A nanobody against a Campylobacter jejuni filamentous hemagglutinin domain

A protein surface built from strands and short loops poses a double problem for a binder. Exposed backbone groups need hydrogen-bond partners at the right distance and angle, while the nonpolar side chains beside them need a cover that fits. The site considered here, on a filamentous hemagglutinin N-terminal domain-containing protein from Campylobacter jejuni, presented both. All structures and outcomes below came from computer prediction, and binding was never measured.

Target sequence: MLYQVGGGKFTHGTSGTIHTSGNTVTITGKGQNHVIQWGGGFNIAQGESVNFTTSGKNYLNIAYQKDASKINGALNGGNNNIFLVNPMGVLIGKTGTITAGKFVASTTPLNDENVKTFFKARS

Starting nanobody: QVQLVETGGGLVQAGGSLRLSCAASGRSISNYYMAWFRQAPGTEREFVALIFTNGGKIYADSVKGRFVISRDNDKNMAYLQMNSLKSEDTAIYYCGAIPAGSNSYSTPPDAVDYWGQGTQVTVSS

Backbone model:
Amino acid sequence: MLYQVGGGKFTHGTSGTIHTSGNTVTITGKGQNHVIQWGGGFNIAQGESVNFTTSGKNYLNIAYQKDASKINGALNGGNNNIFLVNPMGVLIGKTGTITAGKFVASTTPLNDENVKTFFKARS
Amino acid sequence: QVQLVETGGGLVQAGGSLRLSCAASGRSISNYYMAWFRQAPGTEREFVALIFTNGGKIYADSVKGRFVISRDNDKNMAYLQMNSLKSEDTAIYYCGAIPAGSNSYSTPPDAVDYWGQGTQVTVSS
Repeated sequence: MLYQVGGGKFTHGTSGTIHTSGNTVTITGKGQNHVIQWGGGFNIAQGESVNFTTSGKNYLNIAYQKDASKINGALNGGNNNIFLVNPMGVLIGKTGTITAGKFVASTTPLNDENVKTFFKARS
Repeated sequence: QVQLVETGGGLVQAGGSLRLSCAASGRSISNYYMAWFRQAPGTEREFVALIFTNGGKIYADSVKGRFVISRDNDKNMAYLQMNSLKSEDTAIYYCGAIPAGSNSYSTPPDAVDYWGQGTQVTVSS
């Protein structure tokens, strides 16, 4: 089921798994810092969930899409630090809920160099 | 300028409930995200919950499913309903106001423009 988050791939030397079952996407990074590029966009509809199953890890989600990322369902980040970059913005809707150790939304586009150094400035 | 005053803290037994209130004055909170943080002795101030101007919410994992943040812009109030309280919830709870309208925002405490004085919550076993 290709849903509101789509085409996610770990990039920039990071790795993990992304598994979709029903209305739930489960993300498990293998390292400490992770970069995921969402070629199909990053949106969560009401009734859907995106779950980061690790603890205390960092996830940079890059979603360059033509509209803002819309969070109307559950972003279950657990105790992880979740970063979402969409130059068109991120809208947490009335029905949206985010759980995270840290959650950061940004419209500042990242070039390849900024992505490579992203977590150094934040460690 | 926004002044924030928290009320509703106190002593409660584990499993109990408390409702914290954050009264704002000086300006309407309609243009602010409202947040709760807490600090136990010997620790850093930690994020608890945030509510956006439109009602969307962020929670720390430690309180998910037990705490409910809400706001009432007409009364210039934010609230934290705390259910199923545990001893590890013992802390001073602070209300914070974060300017809205940015497409960039963060849950760490340095985004907060205005803080309340804090209210003590003590959960006994």

Residues are numbered sequentially along each chain, without an antibody numbering scheme. In the starting model, the nanobody's CDR2 loop lay along target residues 92 to 100, its CDR3 loop lay along target residues 102 to 107, and its framework residues Asp61 and Lys64 touched the target nearby. Each trial made one or more swaps in the template, meaning the best design so far, and was ranked against it.

1. Y59S changed a CDR2 tyrosine that rested against target Thr97 and made backbone hydrogen bonds with target Ile98 and Ala100. The variant ranked far worse and was dropped. The model could no longer place it reliably on the target. Serine has the same backbone groups, so the ring probably mattered, either by covering the target or by holding this stretch of the nanobody in shape.

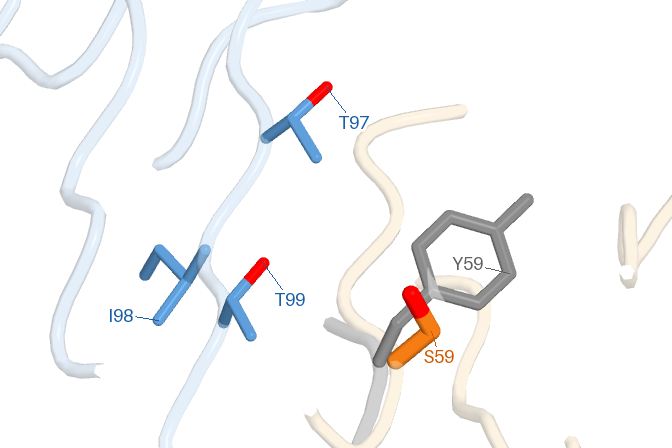
Y59S laid onto the template's pose near target Thr97, Ile98 and Thr99, with the old side chain gray, the new one orange and the target's residues blue. Dashes in these pictures mark polar contacts in a single prediction; the description keeps to bonds found in a majority of the models.

2. F52L/G55R/S104A altered both loops. In CDR2, Phe52 lay against target Ile92 and Gly55 grazed target Lys94; in CDR3, Ser104 brushed target Ala105, Ser106 and Thr107. This combination ranked far worse, leaving the starting design as the template. No dependable binding mode emerged. Losing the aromatic cover over Ile92 was a plausible cause, but the swaps could not be separated.

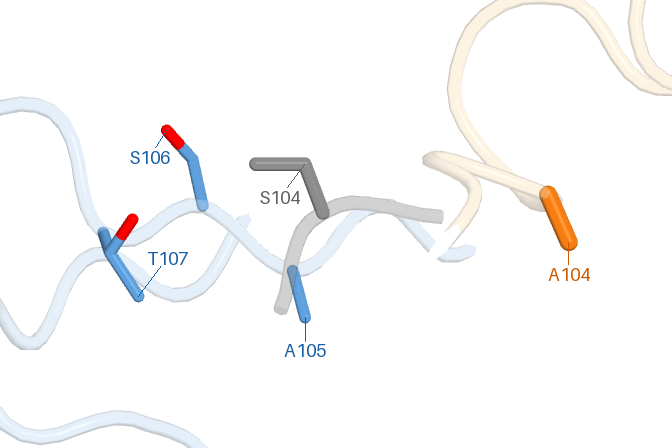
S104A laid onto the template's pose beside target Ala105, Ser106 and Thr107.

3. N54G/T107V/P108G replaced binder Asn54, which hydrogen-bonded to the backbone of target Ile92 and touched target Gly93. In CDR3, binder Thr107 lay against target Phe103 and bonded to its backbone through both main chain and side chain, while Pro108 leaned on target Lys102. The result ranked better and became the template.

Gly54 only skimmed target Lys94, Val107 kept just the main-chain bond, and Gly108 had no steady contact. Elsewhere, binder Gly56 and Asp61 gained backbone bonds to target Gly93 and Ala100, respectively, and binder Tyr59 reached target Thr99. The flexible glycines may have let the loops settle against the target's backbone, although no swap could be credited alone.

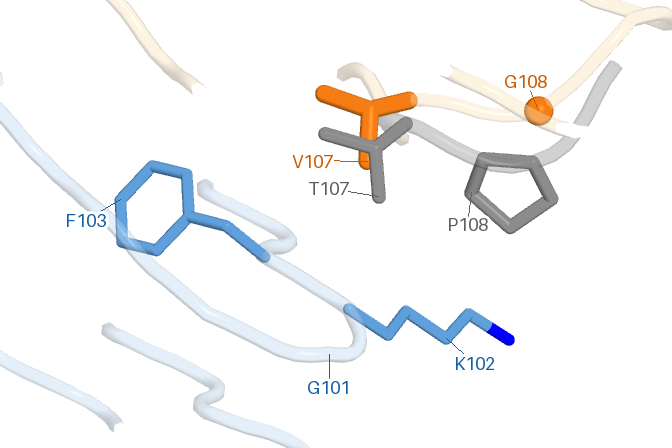
T107V and P108G with target Gly101, Lys102 and Phe103.

4. Y105F/V107T removed a hydroxyl at one CDR3 position and restored one at another. Binder Tyr105 touched target Ile92 and Ala105, with a backbone bond to the latter, and binder Val107 was bonded to the backbone of target Phe103. Ranking far better, this variant took over as the template.

Phe105 kept the tyrosine's contacts and also reached Phe103. Thr107 regained its side-chain bond and its packing against that residue, while binder Tyr59 lost touch with target Thr99. A plain ring probably suited the nonpolar patch, and threonine offered a hydrogen bond that valine could not. Each swap's share of the gain remained unknown.

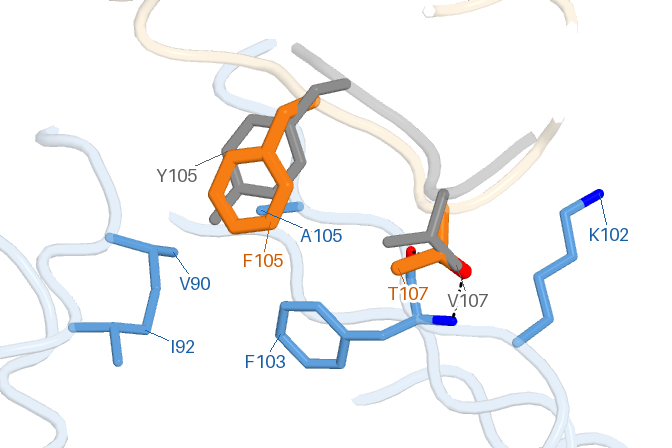
Y105F and V107T among target Val90, Ile92, Lys102, Phe103 and Ala105.

5. G54L/I58F/S106A enlarged two CDR2 residues and trimmed one in CDR3. Binder Gly54 had grazed target Lys94, Ile58 had rested on target Ile98 and Phe103, and binder Ser106 had lain against target Val104. The variant ranked worse and was set aside.

Leu54 met target Leu91 and bonded to the backbone of Lys94, Phe58 spread onto target Thr99 and Ala100, and Ala106 made only faint contact. Despite further gains nearby, backbone bonds were lost from binder Tyr59 and Asp61 to target Ala100, and from binder Thr107 to target Phe103. The added bulk may have pushed the paired chains out of alignment.

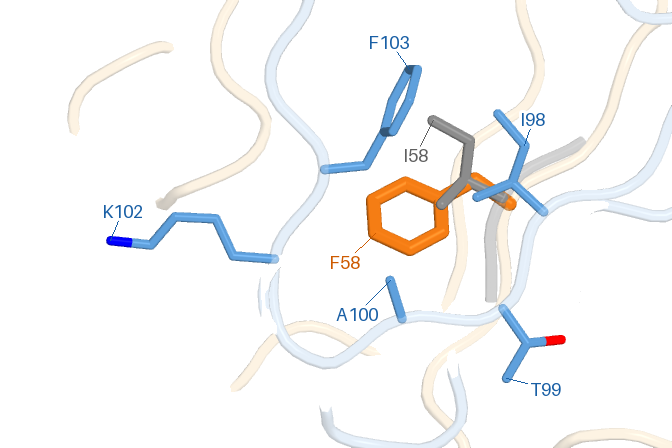
I58F beside target Ile98, Thr99, Ala100 and Phe103.

6. I58L exchanged the CDR2 isoleucine resting on target Ile98 and Phe103 for its isomer. The ranking was essentially unchanged, so Ile58 stayed. Leucine touched the same residues, and in CDR3 binder Asn103 gained a backbone bond to target Thr107 while Ser104 settled against target Ser106. Nonpolar volume apparently mattered more here than the position of the branch.

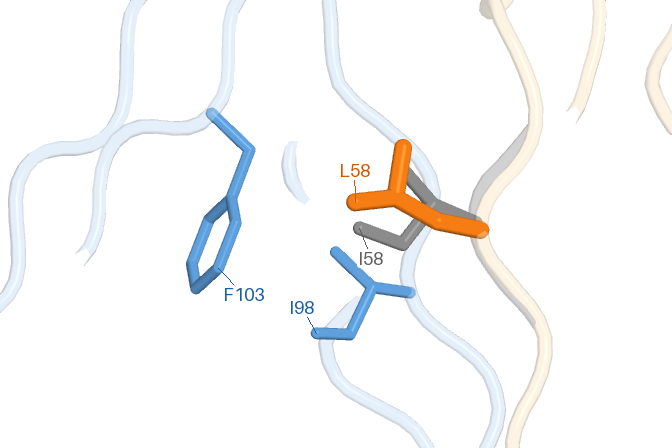
I58L with target Ile98 and Phe103.

7. F52W enlarged the CDR2 ring that covered target Ile92. This swap ranked better and was carried forward. Tryptophan covered the same residue, which now also made a backbone bond with binder Gly56 and touched binder Ile58. Binder Asn103 gained a backbone bond to target Thr107. The broader ring seemed to help by seating its neighbors more closely around Ile92.

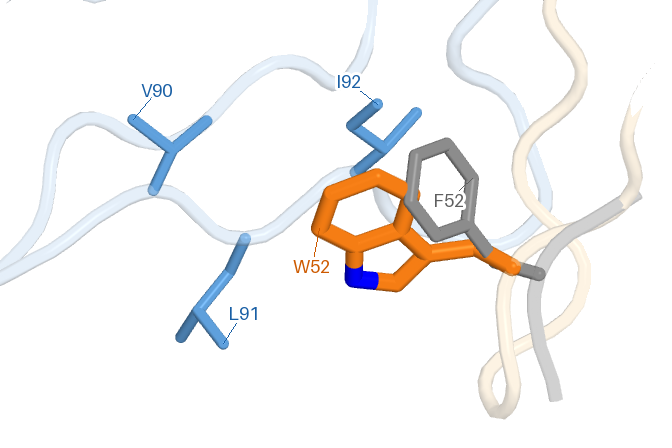
F52W near target Val90, Leu91 and Ile92.

8. G55T/G56Q/N103I gave side chains to two CDR2 glycines and made a CDR3 residue nonpolar. Gly55 had skimmed target Gly93 and Lys94, Gly56 had bonded to the backbone of target Ile92 and Gly93, and binder Asn103 had hydrogen-bonded to target Thr107. The design ranked far worse and was discarded. Its position on the target became uncertain. Crowding at the close approach of Gly56 was one possible cause, though either other swap could have contributed.

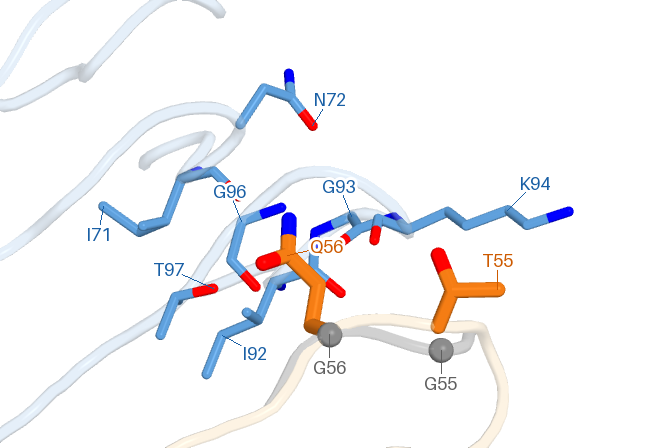
G56Q and G55T laid onto the template's pose near target Ile92, Gly93, Lys94 and Gly96.

9. G55R put a long, charged side chain on the CDR2 glycine that lightly touched target Gly93 and Lys94. It ranked level with the template and was not kept. Arginine lay against Lys94, and binder Gly54 gained a backbone bond to that residue. Position 55 evidently had room, which suggested that arginine alone did not explain trial 2, although that template had differed.

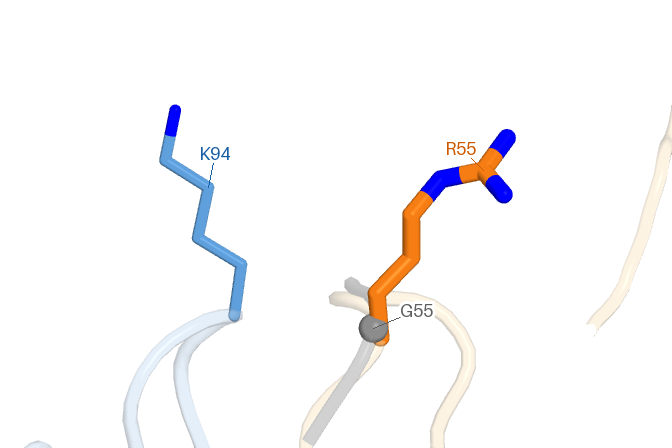
G55R beside target Lys94.

10. I58V/F105L shrank a nonpolar residue in each loop. Binder Ile58 touched target Ile92, Ile98 and Phe103; binder Phe105 now lay against Phe103 and retained its backbone bond to target Ala105. The pair ranked far worse, and the template stood. Val58 no longer reached Ile92, and Leu105 kept the backbone bond but lost Phe103. Together, the smaller side chains probably left the nonpolar patch underfilled.

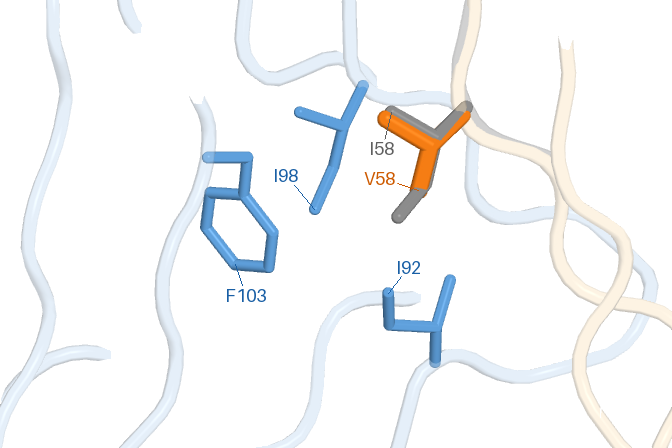
I58V with target Ile92, Ile98 and Phe103.

11. G56K/Y59L changed two CDR2 residues that paired with the target's backbone: Gly56 at target Ile92 and Gly93, and Tyr59 at target Ile98 and Ala100. The tyrosine also touched target Thr97. A far worse ranking ruled the variant out. The prediction settled on no trustworthy arrangement. This was consistent with trials 1 and 8, but did not show which swap did the damage.

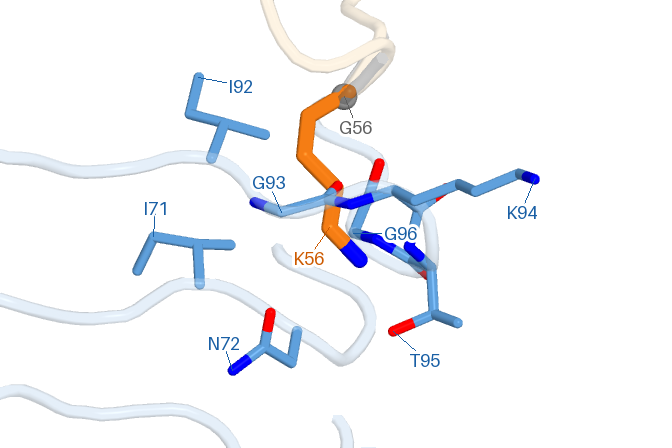
G56K laid onto the template's pose near target Ile71, Asn72, Ile92 and Gly93.

12. G56R changed only the CDR2 glycine bonded to the backbone of target Ile92 and Gly93. It ranked far worse and was not adopted. The complex could not be modelled with confidence, so a swap that was tolerated at position 55 was disruptive one residue along. Position 56 probably lacked room for a large side chain, or needed a backbone conformation that favors glycine.

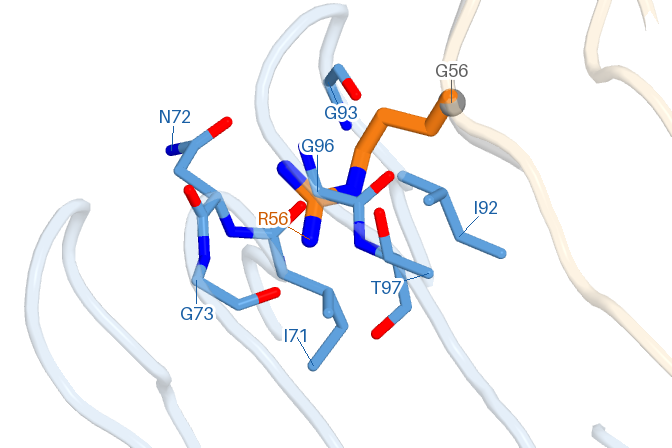
G56R laid onto the template's pose near target Ile71, Asn72, Ile92 and Gly93.

13. I58R/Y59R/F105W introduced two charges in CDR2 and a larger ring in CDR3. Binder Ile58 had covered target Ile92, Ile98 and Phe103, Tyr59 had run along target Thr97, Ile98 and Ala100, and Phe105 had met target Phe103 and Ala105. This variant ranked far worse and was abandoned. It found no reliable seat on the target. Burying a charge among nonpolar residues is costly, which made Arg58 a suspect, but Tyr59 was also gone and tryptophan was never tested alone at position 105.

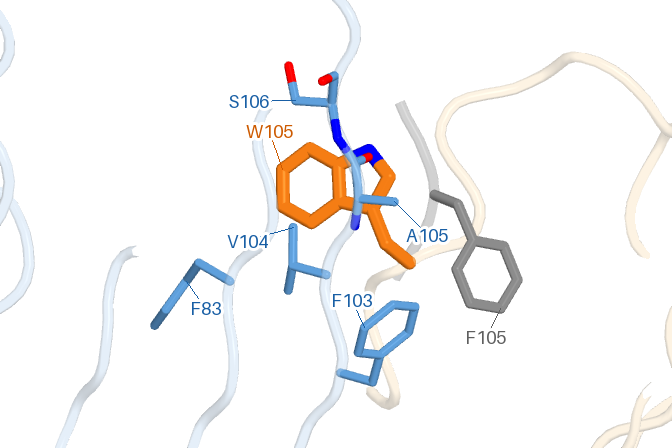
F105W laid onto the template's pose near target Phe83, Phe103, Val104 and Ala105.

14. K57Q/S106T made a modest change in each loop. Binder Lys57 bonded through its backbone to target Gly96 and Ile98, and binder Ser106 now only brushed target Lys102, Phe103 and Val104. The ranking hardly moved, and the template was retained. Both new residues reproduced the old contacts, while binder Asp61 reached target Asn79 and Tyr59 lost target Thr97. Position 57 appeared to work through its backbone, with little need for a charge.

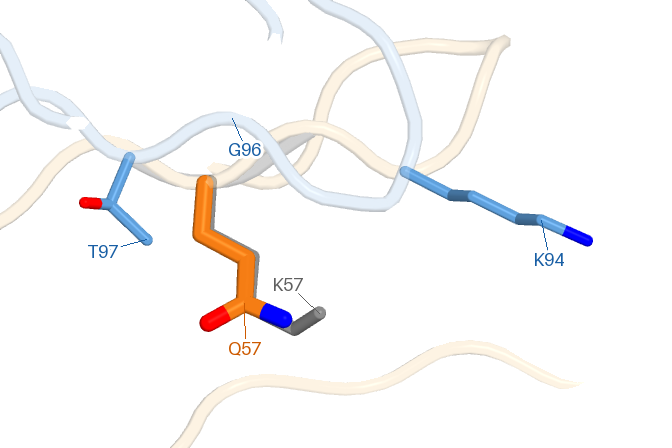
K57Q near target Lys94, Gly96 and Thr97.

15. W52F/K57Y/T107Y reversed the swap over target Ile92 and added two tyrosines. These replaced binder Lys57, paired with target Gly96 and Ile98, and binder Thr107, which bonded to and lay against target Phe103. The combination ranked far worse and went no further. No convincing complex was predicted. Earlier templates had docked with Phe52, so suspicion fell mainly on the tyrosines, whose rings may not have fitted where the backbones ran close together.

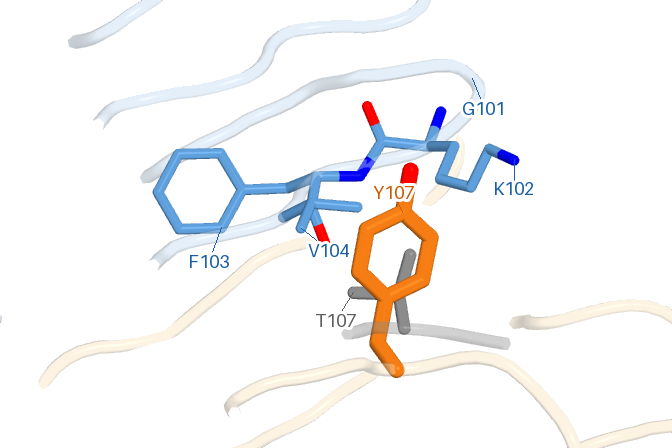
T107Y laid onto the template's pose near target Gly101, Lys102, Phe103 and Val104.

16. D110E lengthened an acidic CDR3 residue that had no lasting contact with the target. The variant ranked about the same, and Asp110 remained. Glutamate also stayed clear of the target, as might be expected for a conservative change outside the interface.

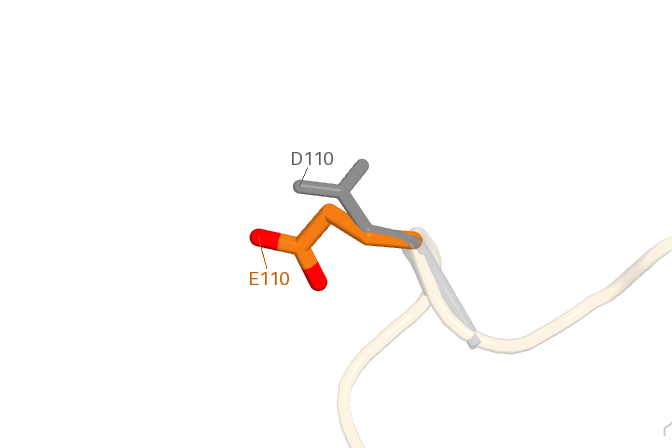
D110E, with no target residue close enough to be drawn.

17. T107E replaced the CDR3 threonine that nestled against target Phe103 and bonded to its backbone. On its own, this swap ranked far worse, and threonine was kept. The nanobody's placement became unreliable. Valine had been accommodated here in trial 3, so loss of the hydroxyl seemed an insufficient explanation. More likely, the position needed a compact, uncharged side chain, which would also fit the result with tyrosine.

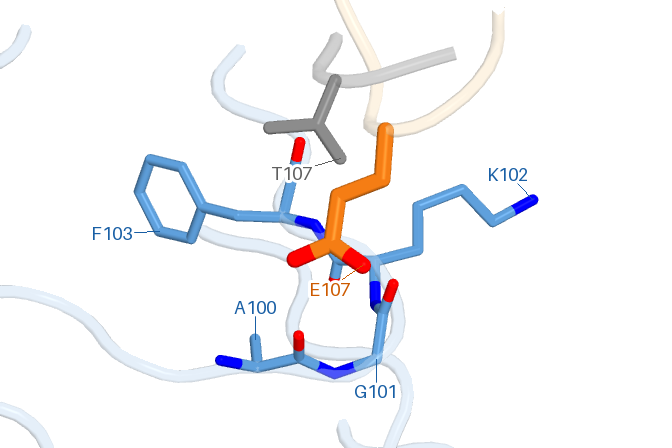
T107E laid onto the template's pose near target Ala100, Gly101, Lys102 and Phe103.

18. W52F/G55F/G56L reshaped CDR2, where Trp52 covered target Ile92, Gly55 grazed target Gly93 and Lys94, and Gly56 bonded to the backbone of Ile92 and Gly93. It ranked far worse than the template. The model gave no secure docking position. Leu56 was the likeliest cause, since every variant with a side chain there had fared similarly, though the other swaps may have added to the loss.

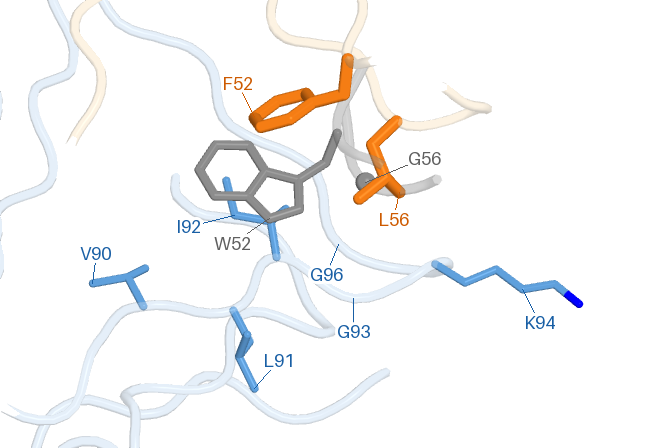
G56L and W52F laid onto the template's pose near target Val90, Leu91, Ile92 and Gly93.

The best design overall was the template from trial 7, which differed from the start by F52W/N54G/Y105F/P108G. It ranked far better than the starting nanobody, and its interface was predicted with confidence.

Final nanobody: QVQLVETGGGLVQAGGSLRLSCAASGRSISNYYMAWFRQAPGTEREFVALIWTGGGKIYADSVKGRFVISRDNDKNMAYLQMNSLKSEDTAIYYCGAIPAGSNSFSTGPDAVDYWGQGTQVTVSS

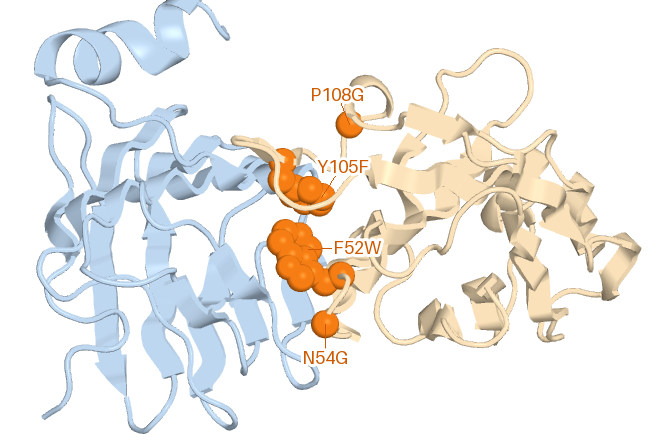
The whole final complex, with the target pale blue, the binder pale orange and the side chains that differ from the start shown as orange spheres.

The predictions favored a binder that paired with this target's backbone and closely covered the nonpolar patch of target Ile92, Ile98 and Phe103. Binder residues 56, 57 and 59 carried the pairing in CDR2, and residues 103, 105 and 107 carried it in CDR3. The preferred side chains on the binder were tryptophan at 52, isoleucine or leucine at 58, tyrosine at 59, phenylalanine at 105 and a compact threonine at 107, with glycine at 56. Glycines at 54 and 108 belonged to the best design but were never tested singly, and the swaps Arg55, Gln57, Thr106 and Glu110 were tolerated without gain. The predictions argued against adding a side chain at 56, removing the ring at 59, placing a long or charged residue at 107, shrinking 58 and 105 together, or gaining bulk at the expense of backbone hydrogen bonds.